# Mutational analysis of a minibinder against a Streptosporangiaceae response regulator

Target, a response regulator transcription factor (possibly one domain of it): MISVSLIIDNPDLLVIAIASLAADPGCRLLARAGSLPELTERQGDRADVIVVDAALAGPPDGAETLRLLRAAGHRAFALGEDATLVEAPAQSALAPGRLAPAIRALLGVGPQLSGQERAVLLGYASGLTLETAARRAGIQPSTAKKYLERIKRKYADCGRSAYTKVDLARCAREDGLLG

Starting minibinder, 65 residues: MSEAEKAIEEFYRQGYKLLRKLIKEMRRRGKSLDDIIEFAMDFIKKMGLEAKRLEEEFEEFEEER

Co-folded model of the target and the binder:
């Protein structure tokens, strides 16, 4: 569970950000504010992540707010007018308002996978059959199947659904493994 | 990126573009912030359900070769 605070003074963008967080069980909204001082009053700077409207009027404005938060040691990211995180990897910005996948990618919070587990996941999630993914990784198909079961368990331990090939592909994309 | 993944990406992009327009219209009509947030949450949940259904169809199609 990742706690998120929002500093957004644009009503349209605020609605999308709140709704996006509410739709994802891996994130929760801690506090929202129209400015950095207001967020601090609400103790929202205690969140794991602080998302700041890049166009925040302030004072302080969006750029200065980010600078101050980062100088204080916070994980703070800019939200663009299209509801994407500016610093996120391209695949995490595929859909405006899908904040939680972008946050996970920026934090690098995917499960720890061995090199062999990662190789099997990348092949399988990219569309290869399990047999082809196993050949590419230089292991037997039965061994690759065991690795997929471990990968699924590791994602489940993080509270993330990984039952299907499509689920695994989604998880890998969200973690920045597929590009 | 697969063609299926590109299609799902485009589905989300168009859905959020429409949602943004609907939010602007609801604000112009004087709907409360709470009502608009509730609408947006429902809209996003429905988009996610449809995207998951489409992902499952693409997975089934790929497995039928």
């Amino acid at each position: 569970m990742i706690s998120v605070s929002l500093i957004i003074d644009n009503p349209d963008l605020l609605v999308i950000a709140i709704a996006s967080l509410a739709a994802d069980p891996g994130c929760r909204l801690l506090a929202r504010a129209g400015s950095l001082p207001e967020l601090t009053e609400r103790q929202g700077d205690r969140a794991d992540v602080i998302v700041v409207d890049a166009a925040l009027a302030g004072p302080p404005d969006g750029a200065e707010t980010l600078r101050l938060l980062r100088a204080a040691g916070h994980r703070a990211f800019a939200l663009g007018e299209d509801a994407t995180l500016v610093e996120a990897p391209a695949q995490s910005a595929l859909a405006p308002g899908r904040l939680a996948p972008a946050i996970r990618a920026l934090l690098g919070v995917g499960p720890q996978l061995s090199g062999q587990e990662r190789a099997v996941l990348l092949g399988y999630a990219s569309g290869l059959t399990l047999e082809t993914a196993a050949r590419r990784a230089g292991i037997q198909p039965s061994t690759a199947k065991k690795y997929l079961e471990r990968i699924k368990r590791k994602y489940a331990d993080c509270g993330r659904s990984a039952y299907t090939k499509v689920d695994l592909a989604r998880c890998a994309r969200e973690d920045g493994l597929l590009g | 990126m697969s063609e299926a993944e590109k299609a799902i990406e485009e589905f989300y992009r168009q859905g959020y573009k429409l949602l943004r327009k609907l939010i602007k219209e609801m604000r112009r009509r004087g709907k409360s912030l709470d009502d608009i947030i509730e609408f947006a949450m429902d809209f996003i949940k429905k988009m996610g359900l449809e995207a998951k259904r489409l992902e499952e169809e693409f997975e089934e199609f790929e497995e039928e070769r």

The site centred on a target helix bearing acidic D12 and hydrophobic V15, I16, I18, A19 and A22. The binder's first helix also reached the target's A95–R98 loop, and its second met the target's T164–R170 segment. All structures and binding effects described here were computed, not measured. Each mutant was made from, and compared with, the best design so far, called the template.

## 1. Positions 13 and 65

The mutations were R to M at position 13, which grazed target P96, and R to V at terminal position 65, which had no stable contact. Predicted affinity decreased, and the template was retained. No reliable pose emerged to explain the loss.

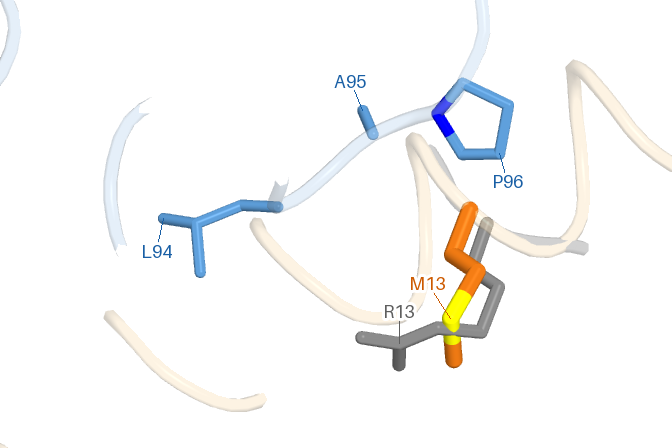
R to M at position 13, overlaid on the template's pose near target L94, A95 and P96 (old side chain gray, new orange, target blue). Each close-up shows one of several predicted models, with close polar atoms joined by dashes; only those that persist from model to model count as bonds in the text.

## 2. Positions 16 and 23

Helix 1 received Y to F at position 16, which touched target I16 and P96–R98, and I to V at position 23, which touched target D12, V15 and I16. Predicted affinity increased greatly, and this mutant became the template. Binder F16 kept the loop contacts, V23 rested on target V15, and binder R20 gained a hydrogen bond to the target's D82 backbone. The smaller side chains may have let the helix settle better, although neither mutation was tested alone.

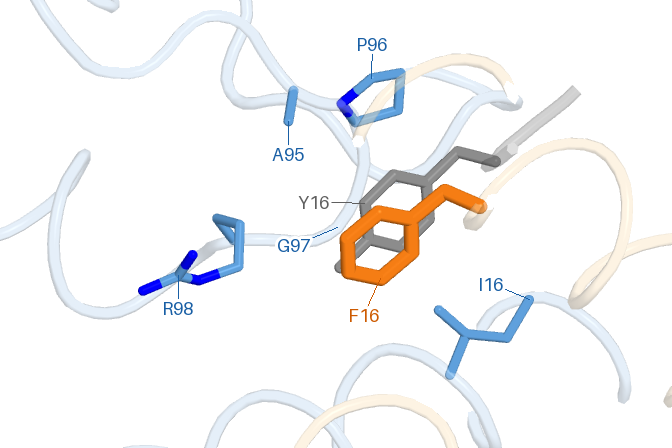
Y to F at position 16, with target I16 and A95–R98.

## 3. Positions 20 and 45

R to L at position 20 replaced a residue contacting target I16 and D82, and K to L at position 45 replaced one touching target A23. The predicted effect was negative. The leucines kept the contacts with target I16 and A23, but the hydrogen bond to D82, which leucine's side chain cannot form, was lost, a plausible cause.

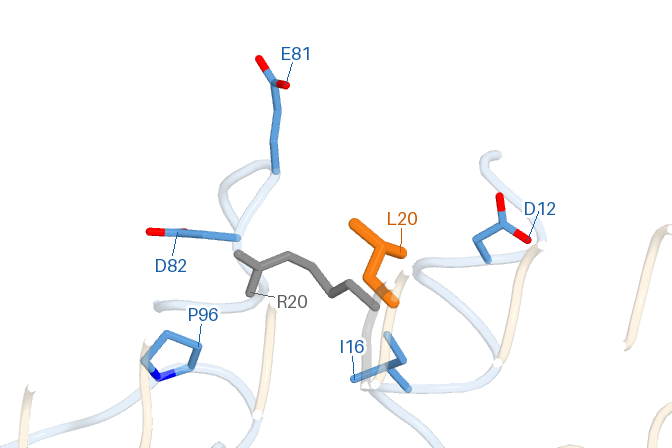
R to L at position 20, with target D12, I16 and D82.

## 4. Position 44

I to F at position 44 altered a helix 2 residue lying against target A19, S20 and A23. It was predicted to be strongly deleterious. The complex could not be modelled reliably. These small target residues probably let the helices approach too closely to accommodate an aromatic ring.

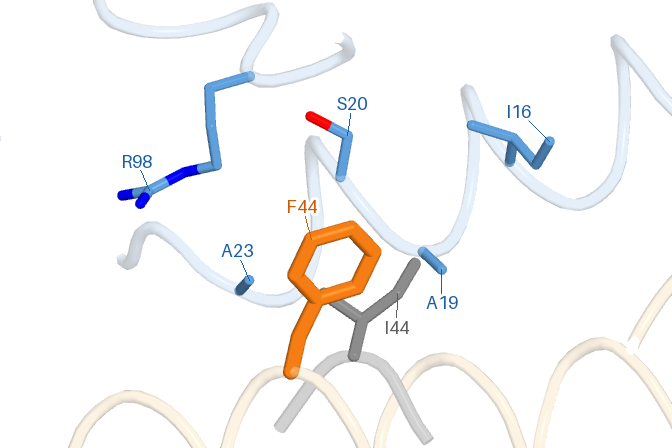
I to F at position 44, with target A19, S20 and A23.

## 5. Positions 12 and 52

Y to D at position 12 was paired with K to R at position 52. The tyrosine had touched target A95 and hydrogen-bonded to R98, while the lysine had hydrogen-bonded to target S161. Predicted affinity decreased. The aspartate formed a salt bridge with target R98 and the arginine met target Y163, but binder R20 lost its backbone hydrogen bond. An exposed ion pair may have compensated poorly for the ring's packing.

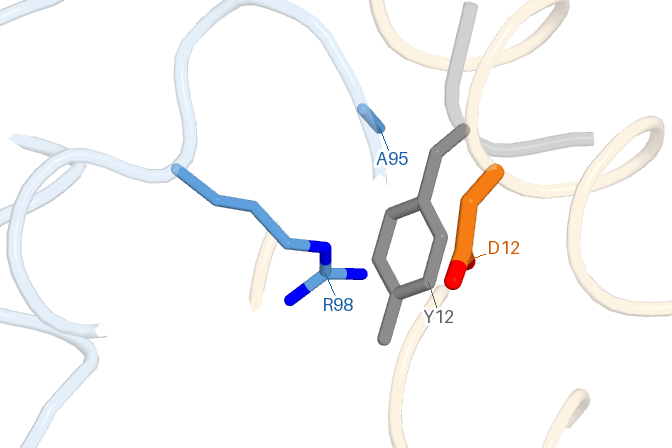
Y to D at position 12, with target A95 and R98.

## 6. Position 8

I to A at position 8 shortened a helix 1 residue with no persistent target contact. Predicted affinity decreased sharply. The alanine made no steady contact either, but the binder shifted, separating F16 from target R98 and breaking R20's hydrogen bond to target D82. The isoleucine may have supported the binder's own fold.

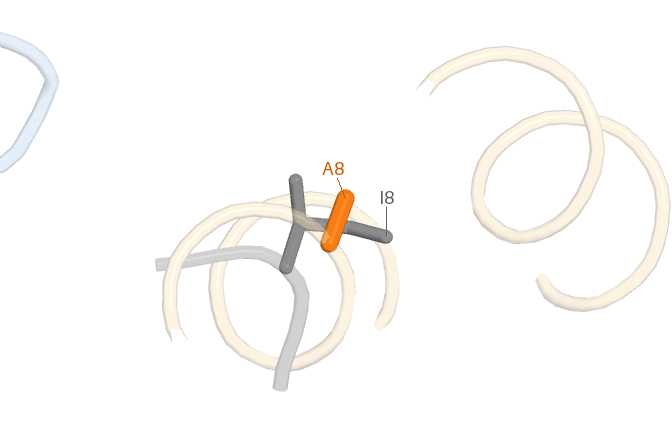
I to A at position 8, with the template overlaid on the new pose and no target residue close enough to show.

## 7. Positions 12 and 24

Y to F at position 12 removed the hydroxyl from a residue contacting target A95 and R98, and K to A at position 24 shortened one that brushed target D12. The predicted effect was strongly negative. The ring kept its packing, but the hydrogen bond to target R98 disappeared, and binder R20 left target D82. This suggested a role for the hydroxyl, although losing a positive charge near target D12 may also have mattered.

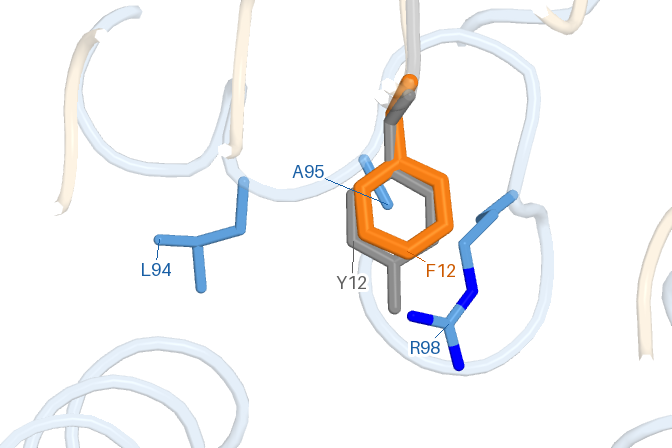
Y to F at position 12, with target L94, A95 and R98.

## 8. Position 52

K to R at position 52, where lysine hydrogen-bonded to target S161, was now tested alone. It was predicted to be beneficial and entered the template. The pose shifted and the arginine had no consistent partner, so contacts did not explain the gain. The comparison did implicate the aspartate at position 12 in mutant 5's decline.

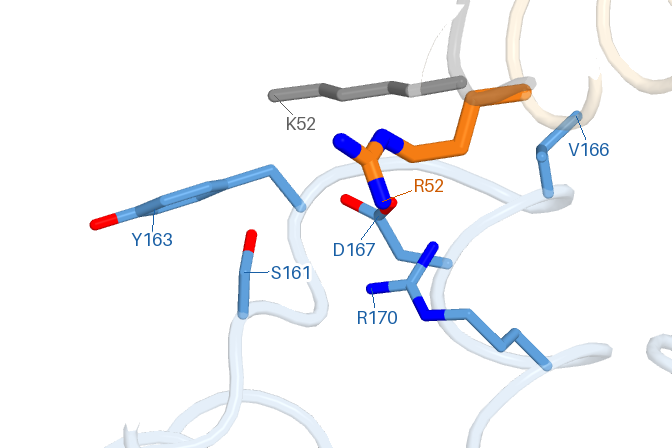
K to R at position 52, with target S161, Y163 and D167.

## 9. Positions 33 and 56

Helix 2 received L to E at position 33, which touched target V15, and E to Q at position 56, which lacked a steady contact. The pair was predicted to be roughly neutral and was not kept. Binder E33 still touched target V15 and added a salt bridge to target R32. This gain was perhaps offset by a shift that separated binder F16 from target R98 and binder R20 from target D82.

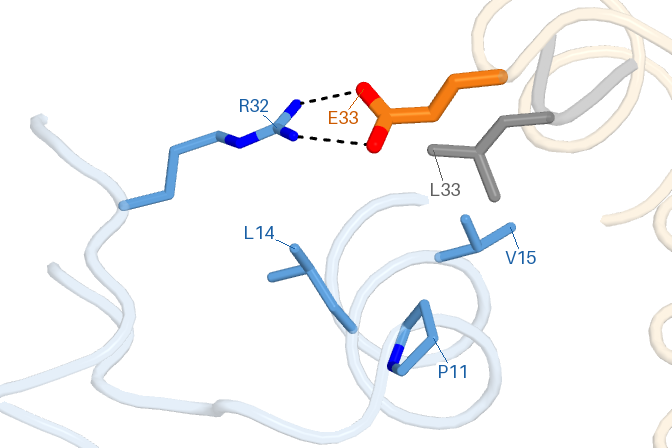
L to E at position 33, with target V15 and R32.

## 10. Positions 37 and 45

This mutant combined I to K at position 37, which lay against target V15 and I18, with K to M at position 45, which touched target A23. A large decrease in predicted affinity followed. Binder K37 sat near target R32, M45 moved to target P96, and binder F16 lost contacts with that loop. Charge repulsion beside a hydrophobic patch probably contributed.

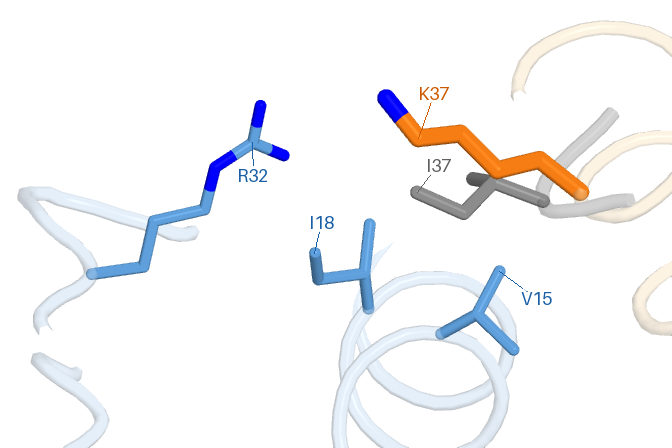
I to K at position 37, with target V15, I18 and R32.

## 11. Positions 27 and 62

R to K at position 27 accompanied E to V at position 62. The arginine had touched target P11 and formed a salt bridge with target D12, whereas the glutamate had no lasting contact. The combination was predicted to be highly deleterious. No dependable pose was obtained. Lysine may have been unable to match arginine's reach and hydrogen bonding, or valine may have weakened helix 2.

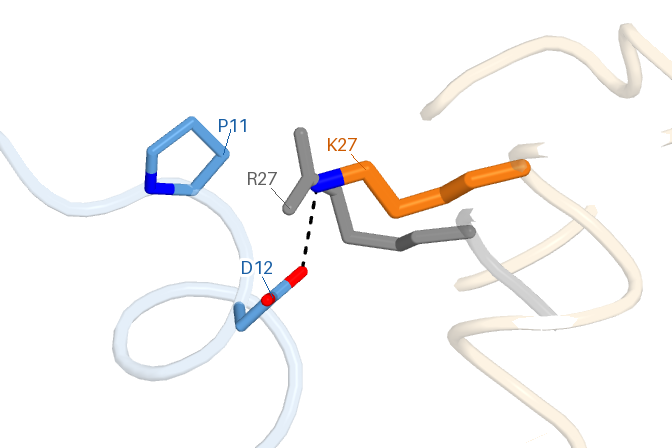
R to K at position 27, with target P11 and D12.

## 12. Positions 33 and 36

L to A at position 33 and I to V at position 36 trimmed two residues covering target V15. The predicted effect was negative. The binder shifted, and of the two only V36 still reached target V15, suggesting that this hydrophobic residue was less well buried.

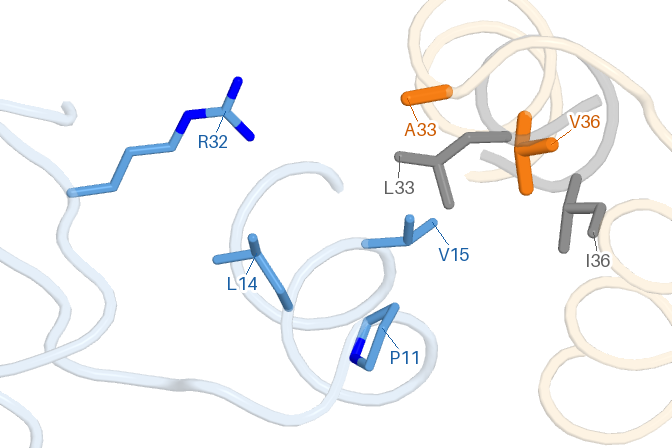
L to A at position 33 and I to V at position 36, with target P11, L14, V15 and R32.

## 13. Positions 9 and 37

The mutations were E to D at position 9, which bonded to the target's A95 backbone and R98 side chain, and I to T at position 37, which touched target V15 and I18. Predicted affinity decreased markedly. The binder adopted a different pose, in which D9 had no stable partner and T37 kept only target I18. Shorter reach and reduced hydrophobic packing could each have contributed.

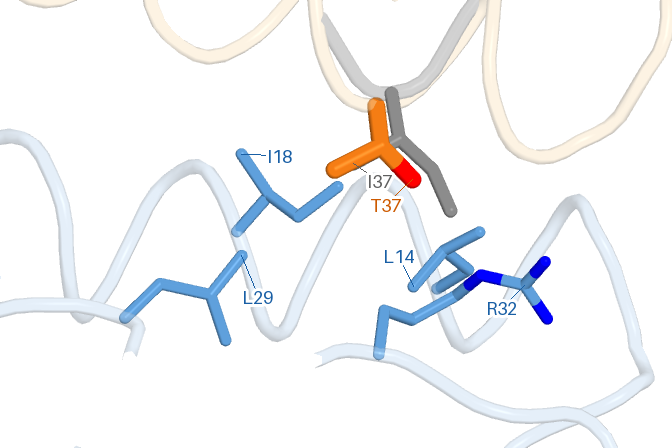
I to T at position 37, with the template overlaid on the new pose near target L14, I18, L29 and R32.

## 14. Positions 36 and 41

I to R at position 36, which touched target V15, was combined with M to L at position 41, which touched target A19, A22 and A23. Predicted affinity increased, and both mutations were carried forward. Binder R36 still met target V15, presumably through its aliphatic stem, and L41 kept target A22 and A23. Binder K24 gained contact with target D12, and binder E55 formed a salt bridge with target R170, albeit near the like-charged D167. These indirect changes may have helped, but neither mutation could be credited alone.

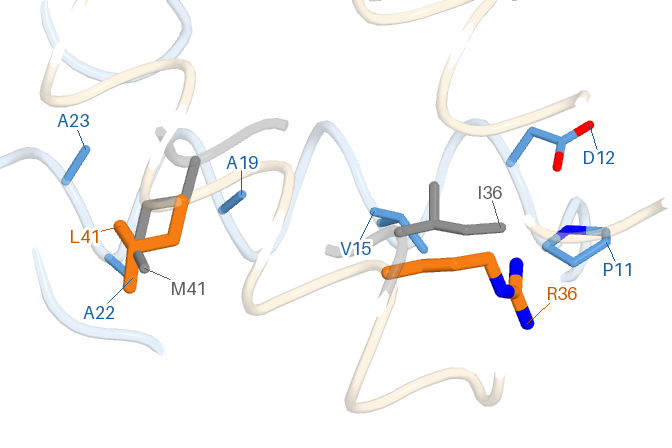
I to R at position 36 and M to L at position 41, with target V15, A19, A22 and A23.

## 15. Positions 19 and 23

L to F at position 19, against target I16, and V to I at position 23, against target D12 and V15, added bulk to helix 1. The predicted effect was strongly negative. Both residues kept their partners, but the pose shifted, detaching binder M1 from target A93 and binder E9 from target L94 and A95. The extra volume may have levered the helix away from the loop.

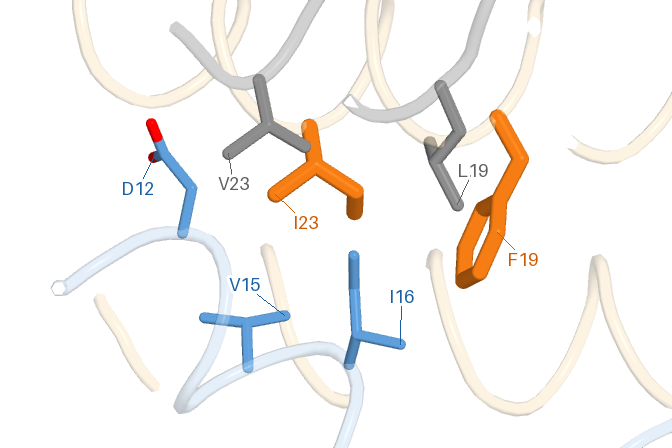
L to F at position 19 and V to I at position 23, with target D12, V15 and I16.

## Final design and target preferences

Mutant 14 was the best design, with much higher predicted affinity than the start: MSEAEKAIEEFYRQGFKLLRKLVKEMRRRGKSLDDRIEFALDFIKKMGLEARRLEEEFEEFEEER

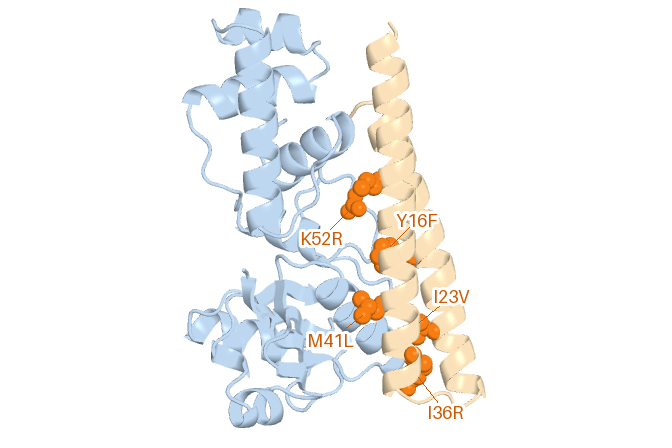
The final complex, with the target pale blue, the binder pale orange and the mutated side chains as orange spheres.

The predictions favored moderately sized hydrophobic side chains against the target's V15–A23 stretch, supplied by binder L19, V23, I37, L41 and I44, with F16 on the target's P96–R98 loop. Around this core, they favored polar residues with sufficient reach: binder E9 and Y12 at target R98, binder R20 at the target's D82 backbone, and binder R27 at target D12. Arginine was preferred to lysine at position 52 and accommodated at 36.

Direct comparisons argued against phenylalanine at binder position 44, aspartate at 12 and alanine at 8, even though position 8 lay outside the interface. Paired mutations argued, less conclusively, against extra bulk at 19 and 23, polar residues at 37, trimming 33 and 36 together, and replacing the hydrogen-bonding side chains at 9, 12, 20 and 27, even with close relatives.